Researcher: The surface our nanobody covers combines strand edges, loops and a helix end on a DUF1330 domain-containing protein from Gammaproteobacteria.

The target is: MAAYVIFNYLQVFDEEKILDYRRQAHPTVGKYGGRVNVGPGEMLVLEGPASCFMIIAEFADVASARAWYESPEYQAARAIREQAAEVQVSIVPVRDR

The starting binder is: QVQLQESGGGLVQPGGSLRLSCIASGRTDSIYTMGWFRQVPGKERTFVSGINLKRDKTYYVNSVKGRFTISRDRAKNTVYLQMNSLKPEDTAVYYCAARLVRERDYYWGQGTQVTVSS

This is the structural model for those sequences.
Amino acid sequence: MAAYVIFNYLQVFDEEKILDYRRQAHPTVGKYGGRVNVGPGEMLVLEGPASCFMIIAEFADVASARAWYESPEYQAARAIREQAAEVQVSIVPVRDR
Amino acid sequence: QVQLQESGGGLVQPGGSLRLSCIASGRTDSIYTMGWFRQVPGKERTFVSGINLKRDKTYYVNSVKGRFTISRDRAKNTVYLQMNSLKPEDTAVYYCAARLVRERDYYWGQGTQVTVSS
Repeated sequence: MAAYVIFNYLQVFDEEKILDYRRQAHPTVGKYGGRVNVGPGEMLVLEGPASCFMIIAEFADVASARAWYESPEYQAARAIREQAAEVQVSIVPVRDR
Repeated sequence: QVQLQESGGGLVQPGGSLRLSCIASGRTDSIYTMGWFRQVPGKERTFVSGINLKRDKTYYVNSVKGRFTISRDRAKNTVYLQMNSLKPEDTAVYYCAARLVRERDYYWGQGTQVTVSS
């Protein structure tokens, strides 16, 4: 069952650090079989607090997404953004239909 | 539609402390984030510290983490920046900033000068 990892950037404080984070994090996604389906761009917020943008990556399953998120490579990149932005990160399994 | 007023700047010796205050007025119930940026002449404003007012989660640039503490007083619509162990590198004009729930751009205060020198 495929899974999405959804990054909701609620607030960006330090744009330069976020660019650095993305440069470091991007190569780690493919290593775990993932790919970015939705990159940064315009987002129309219909309800709730303002948000800057979303990133959505797709993985083969939840286990692969978790393994990537918890990997030493990704965690090193994640540290760059920790104080530069407020980000909600979720893993969402794709429903079978 | 938000007004921000800073206070607390001044001249201090290296190793000293200052406490900045920022009082918000106007549409204060719509503020999502408040924080502090600083600017040295000839350079862009850079992030120092922020606080998410819904979750009380705090953020700091690495160079001030452990030395500066951001906090808030809900009743007074006020955000504070306690600046300890001040260094000459901290010399700048400090600006209070606020972002409303439905808006992406910051509202800015007028700035308060902090000077750290012996």

Modeller: Every structure, gain, loss and neutral effect here is a computational estimate, not a measurement. Numbering runs sequentially along each chain, without an antibody scheme. Each trial makes replacements in the parent sequence, the best binder so far, and is compared with it.

Researcher: Is predicted binding lower or higher after p.Gly50Lys + p.Arg102Lys?

Modeller: Lower. In CDR3, Arg102 hydrogen-bonds to the target's Gly48 backbone, while Gly50 in CDR2 has no steady partner. The variant cannot be placed reliably, and either lysine could be responsible.

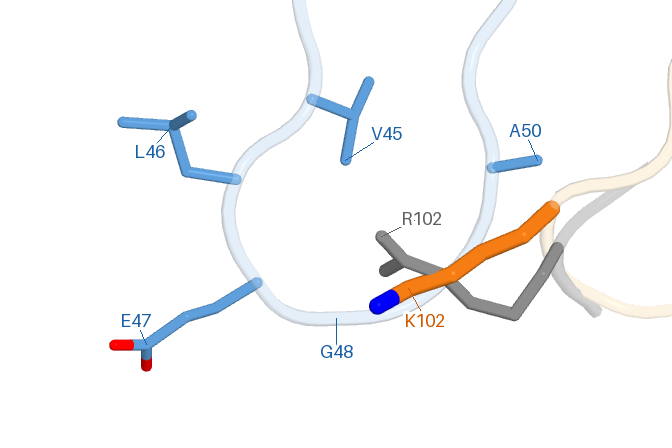
Close-up of p.Arg102Lys near target Gly48 and Ala50, overlaid on the parent's pose, with the old side chain gray, the new orange and target residues blue. In every panel, a dashed line is a polar contact in that particular model; the text counts only contacts that most of the models share.

Researcher: Does the p.Tyr32Trp + p.Thr58His variant lose affinity?

Modeller: No, predicted affinity is preserved. In CDR1, Tyr32 grazes target Leu10 and Glu86, whereas tryptophan rests against target Pro49. Either residue at CDR2 position 58 only brushes target Gln83. The binder's Arg99 and Arg104 gain hydrogen bonds to the target backbone, without net benefit. The parent sequence stays.

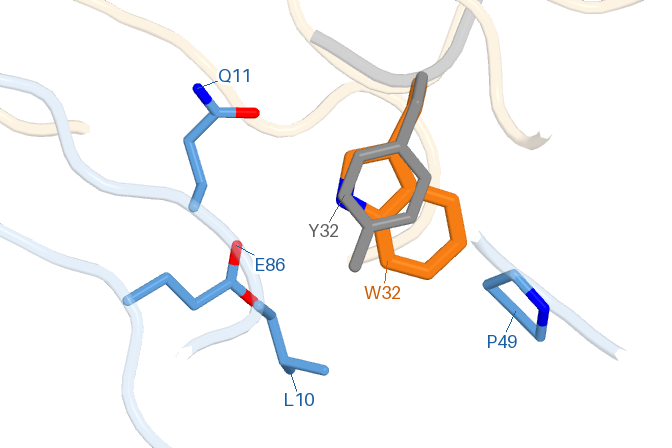
p.Tyr32Trp with target Leu10, Pro49 and Glu86.

Researcher: Rate p.Arg102Asn as a modification to binding.

Modeller: Harmful, most likely, as the predicted pose becomes uncertain. Asparagine can donate hydrogen bonds, but may be too short to replace arginine against target Gly48.

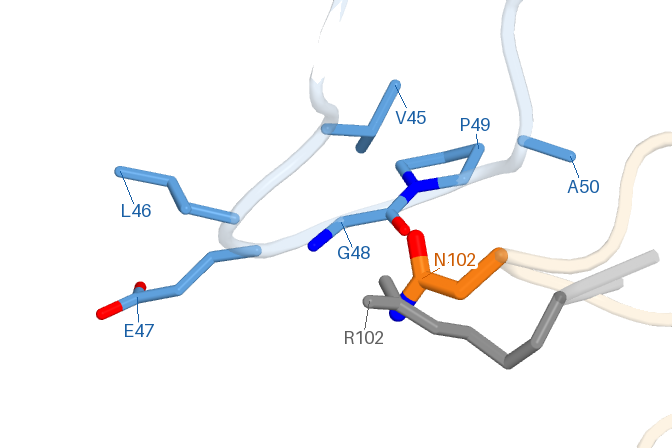
p.Arg102Asn with target Gly48 and Pro49.

Researcher: Is p.Val101Pro + p.Arg104Asp harmful or helpful to the complex?

Modeller: Harmful, by prediction, with no dependable pose. Val101 lies against target Pro49 and pairs backbone to backbone with target Ala50, while Arg104 skims target Cys52. Proline lacks a backbone NH and could disrupt that pairing, though the charge reversal may also matter.

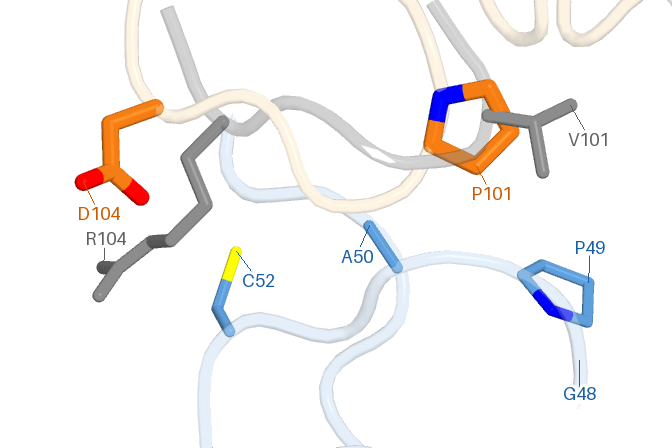
p.Val101Pro + p.Arg104Asp overlaid on the parent's pose, with target Pro49, Ala50 and Cys52.

Researcher: Quick sanity check on p.Tyr59Trp + p.Arg104Phe: gain, loss, or wash?

Modeller: A predicted loss. Tyr59 in CDR2 nestles against target Phe13, Gln83 and Glu86, where a larger ring may not fit. However, Arg104 changes too, and the variant's placement is too doubtful to separate the effects.

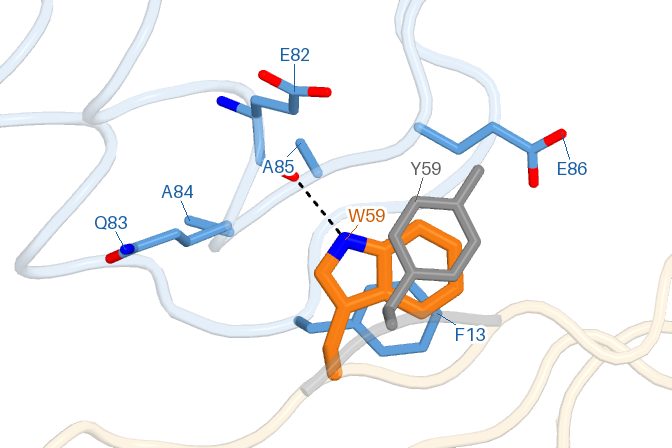
p.Tyr59Trp with target Phe13, Gln83 and Glu86.

Researcher: Does p.Val101Pro + p.Arg102His sacrifice binding strength?

Modeller: Yes, modelled strength is sacrificed, and no clear pose emerges. Both replaced residues hold the target's Gly48–Ala50 loop. Proline is again a suspect, so this says little about histidine alone.

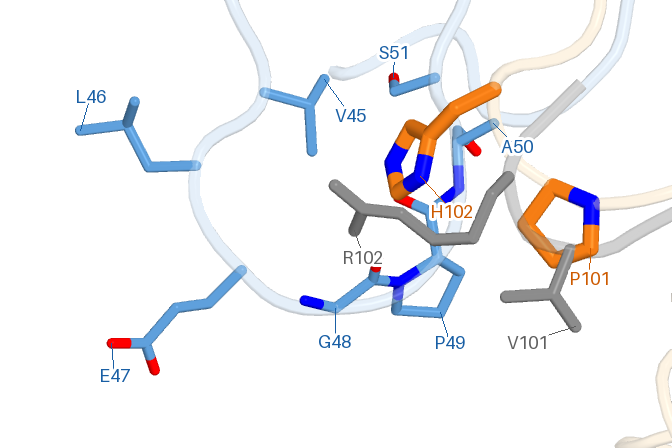
p.Val101Pro + p.Arg102His overlaid on the parent's pose, with target Gly48, Pro49 and Ala50.

Researcher: Is predicted binding lower or higher after p.Arg102Tyr?

Modeller: Much higher. The hydrogen bond to target Gly48 gives way to a ring lying against Gly48 and Pro49. Glycine leaves the backbone exposed and proline offers a nonpolar ring, which plausibly suits a broad aromatic face. The binder's Thr33 also gains packing and a hydrogen bond with target Gln11, and framework Phe47 reaches target Asp14, although Tyr59 loses its packing on target Glu86. This becomes the parent sequence.

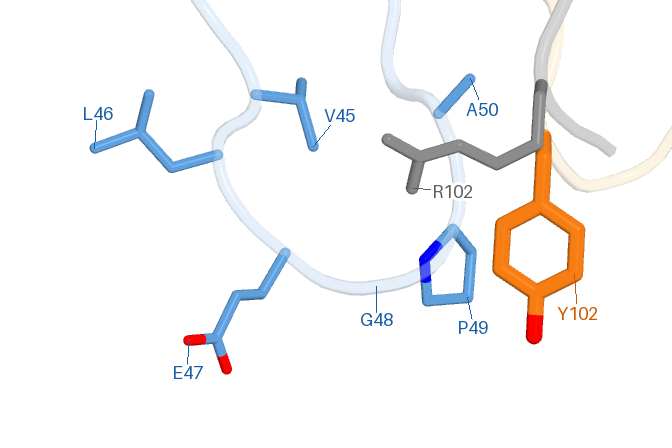
p.Arg102Tyr with target Gly48 and Pro49.

Researcher: Does the p.Tyr102Lys + p.Tyr106Arg variant lose affinity?

Modeller: Yes, predicted affinity falls sharply, and the pose is unresolved. Besides the ring at 102, this removes CDR3's Tyr106, which hydrogen-bonds to target Gln11 and the Val12 backbone. Flexible, charged side chains may be poor substitutes for these rings.

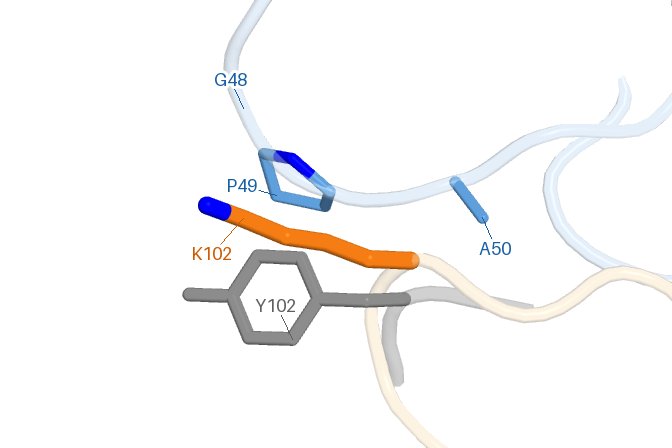
p.Tyr102Lys with target Gly48, Pro49 and Ala50.

Researcher: Rate p.Arg99Ile + p.Arg104Ser.

Modeller: Very harmful, most likely, with no trustworthy predicted pose. Arg99 in CDR3 lies along target Gln11, hydrogen-bonding to it and the Leu10 backbone, which isoleucine's side chain cannot do. Arg104 only brushes target Met43 and Ala50–Cys52, but its loss may contribute.

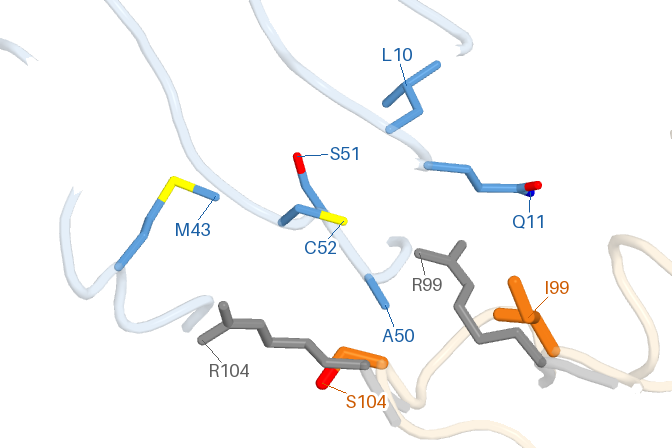
p.Arg99Ile + p.Arg104Ser with target Leu10, Gln11, Met43 and Ser51.

Researcher: Is p.Val101Ile harmful or helpful?

Modeller: Neither; the prediction is roughly neutral. Isoleucine, branched like valine, keeps the packing on target Pro49 and the backbone pairing with target Ala50. The parent sequence retains valine.

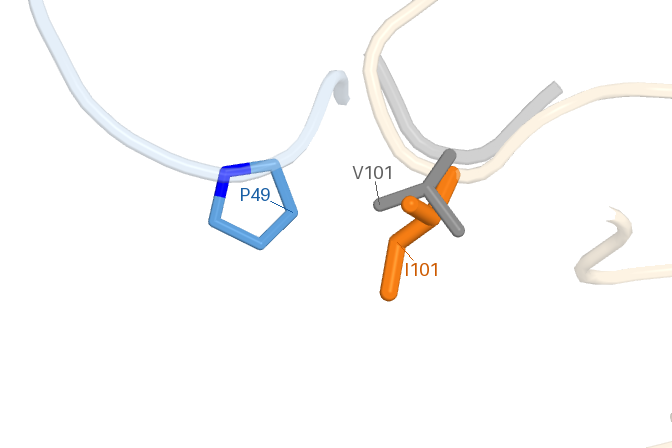
p.Val101Ile with target Pro49.

Researcher: And p.Val101Ile + p.Tyr106Trp: gain, loss, or wash?

Modeller: A predicted gain. Ile101 keeps valine's contacts, while Trp106 trades tyrosine's hydrogen bonds for packing against target Gln11 and Phe13. Since isoleucine alone is neutral, the benefit probably comes from the larger ring. Both replacements enter the parent sequence.

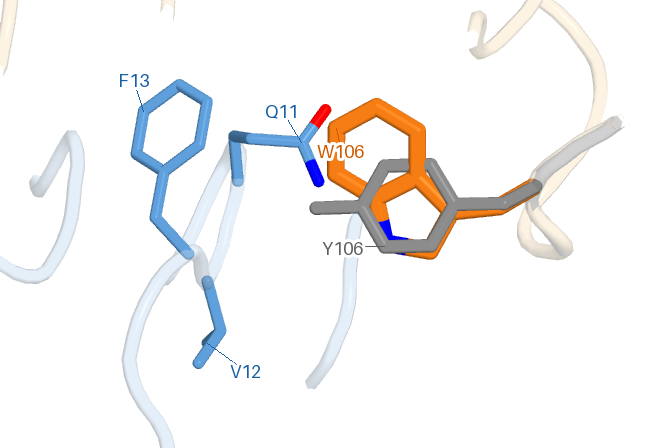
p.Tyr106Trp with target Gln11, Val12 and Phe13.

Researcher: Does p.Asn52Val + p.Asp56Gly sacrifice binding strength?

Modeller: No, computed strength improves. In CDR2, Asn52 hydrogen-bonds to target Glu86, which valine merely grazes, and position 56 has no steady contact either way. The binder's Tyr32 now packs against target Leu10, and Tyr59 against target Ala85. The contacts at the replaced positions don't explain the gain, and neither replacement can be credited alone. Both carry forward.

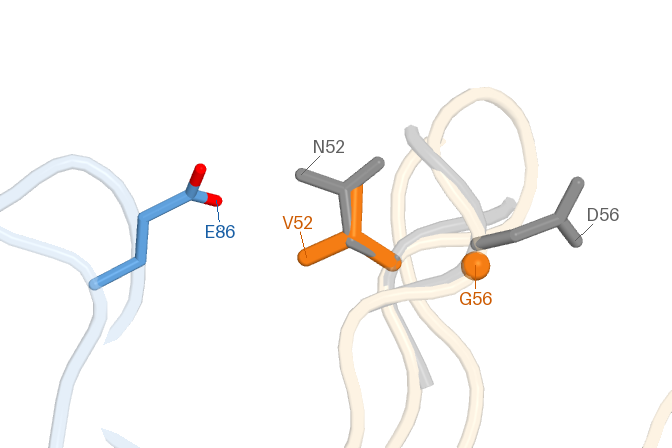
p.Asn52Val + p.Asp56Gly with target Glu86.

Researcher: Is predicted binding lower or higher after p.Tyr32Phe + p.Tyr59Asn?

Modeller: Lower. Phe32 still meets target Leu10, but Asn59 keeps only Phe13 from tyrosine's patch of target Phe13, Gln83, Ala85 and Glu86. The binder's Tyr60 and Arg99 lose hydrogen bonds to target Gln83 and Gln11, respectively, and new contacts from its Val52 and Lys57 don't compensate. Shrinking residue 59 is the likelier cause, though it isn't isolated.

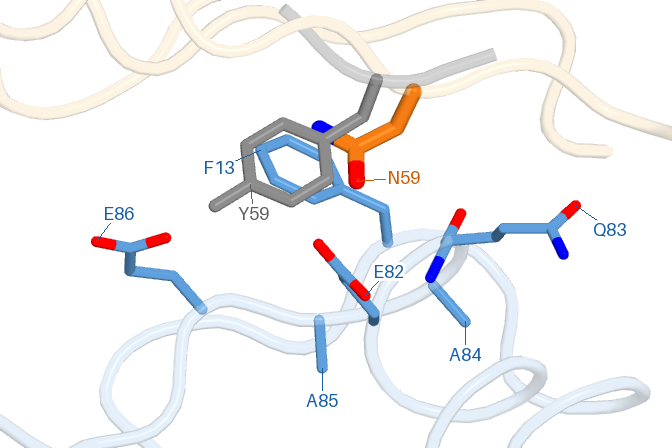
p.Tyr59Asn with target Phe13, Gln83, Ala85 and Glu86.

Researcher: Does the p.Gly50Leu variant lose affinity?

Modeller: Yes, modelled affinity is lost. Leucine packs against target Phe13, which glycine hardly reaches, but the binder's Thr33 loses Phe13 and its Phe47 loses target Asp14. Binder Tyr32 shifts from target Leu10 to Gln11 and Glu86. Leucine's bulk may crowd its neighbours.

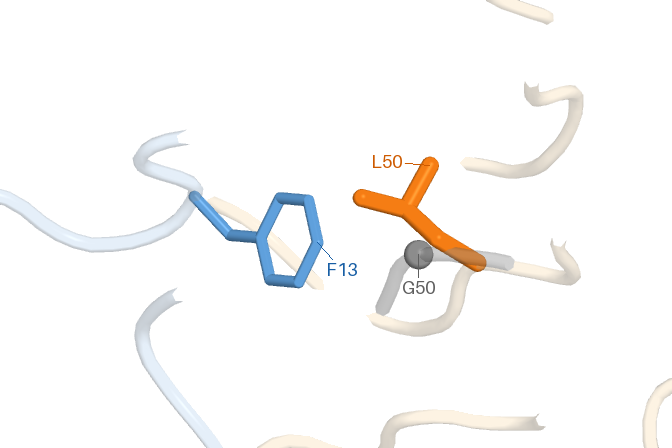
p.Gly50Leu with target Phe13.

Researcher: Rate p.Ser30Asp + p.Gly50Thr.

Modeller: Beneficial, most likely, in the predictions. Thr50 also packs against target Phe13, with the same Tyr32 shift and Thr33 loss, and Tyr59 leaves target Ala85. Here, though, binder Phe47 keeps target Asp14, so the smaller threonine may fit without crowding. CDR1 position 30 has no steady contact before or after, but an indirect contribution remains possible. Both join the parent sequence.

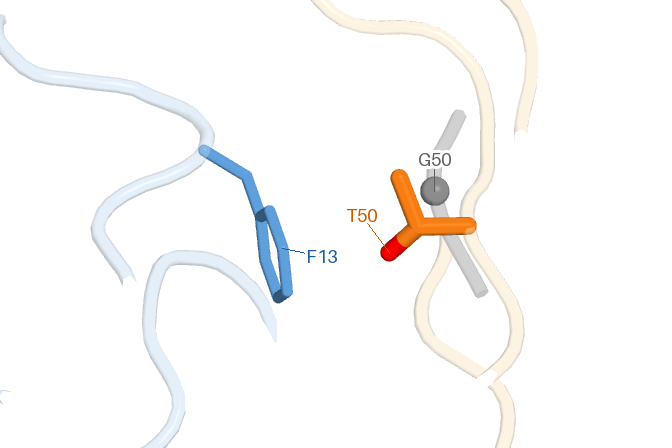
p.Gly50Thr with target Phe13.

Researcher: Is p.Arg99Tyr + p.Arg104Leu harmful or helpful?

Modeller: Very harmful, by prediction, leaving no credible pose. In the parent sequence, Arg99 packs against and hydrogen-bonds to target Gln11, and Arg104 now hydrogen-bonds to the backbone of target Met43 and Ser51. The substitutes probably cannot reproduce those long polar links.

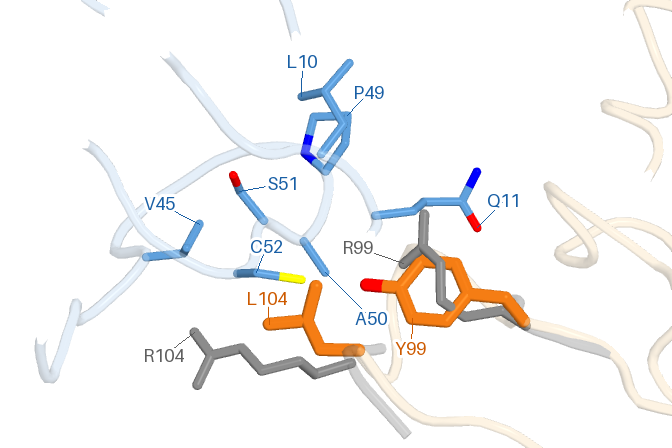
p.Arg99Tyr + p.Arg104Leu overlaid on the parent's pose, with target Leu10, Gln11 and Ser51.

Researcher: Which design comes out best?

Modeller: The one carrying p.Ser30Asp + p.Gly50Thr + p.Asn52Val + p.Asp56Gly + p.Val101Ile + p.Arg102Tyr + p.Tyr106Trp. It is predicted to bind far better than the start, with a confidently modelled interface.

Its sequence is: QVQLQESGGGLVQPGGSLRLSCIASGRTDDIYTMGWFRQVPGKERTFVSTIVLKRGKTYYVNSVKGRFTISRDRAKNTVYLQMNSLKPEDTAVYYCAARLIYERDWYWGQGTQVTVSS

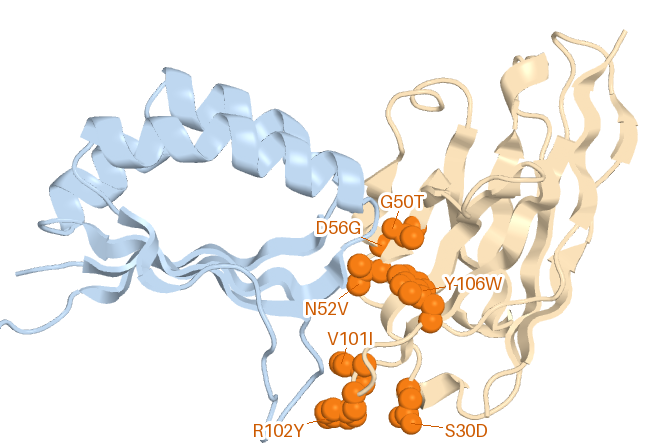
The whole final complex, target pale blue and binder pale orange, with side chains that differ from the start as orange spheres.

Researcher: What does this target want from a binder?

Modeller: The predictions favor covering the target's Gly48–Ala50 loop with tyrosine at binder position 102, beside a branched hydrophobic residue at 101 that preserves the backbone pairing. Around target Phe13, they favor tryptophan at 106, the retained Phe47 and Tyr59, and a compact residue such as threonine at 50.

Polar contacts complete the modelled interface: binder Thr33 and Arg99 hold target Gln11, Arg104 reaches the target's Met43 and Ser51 backbone, and Tyr60 makes a backbone hydrogen bond to target Gln83. Target Glu86 takes a hydrogen bond from binder Tyr32 and a salt bridge from Arg55.

The predictions argue against asparagine at 102 and leucine at 50. More tentatively, because these come only in paired replacements, they disfavor proline at 101, lysine at 102, and giving up Tyr59, Arg99 or Arg104.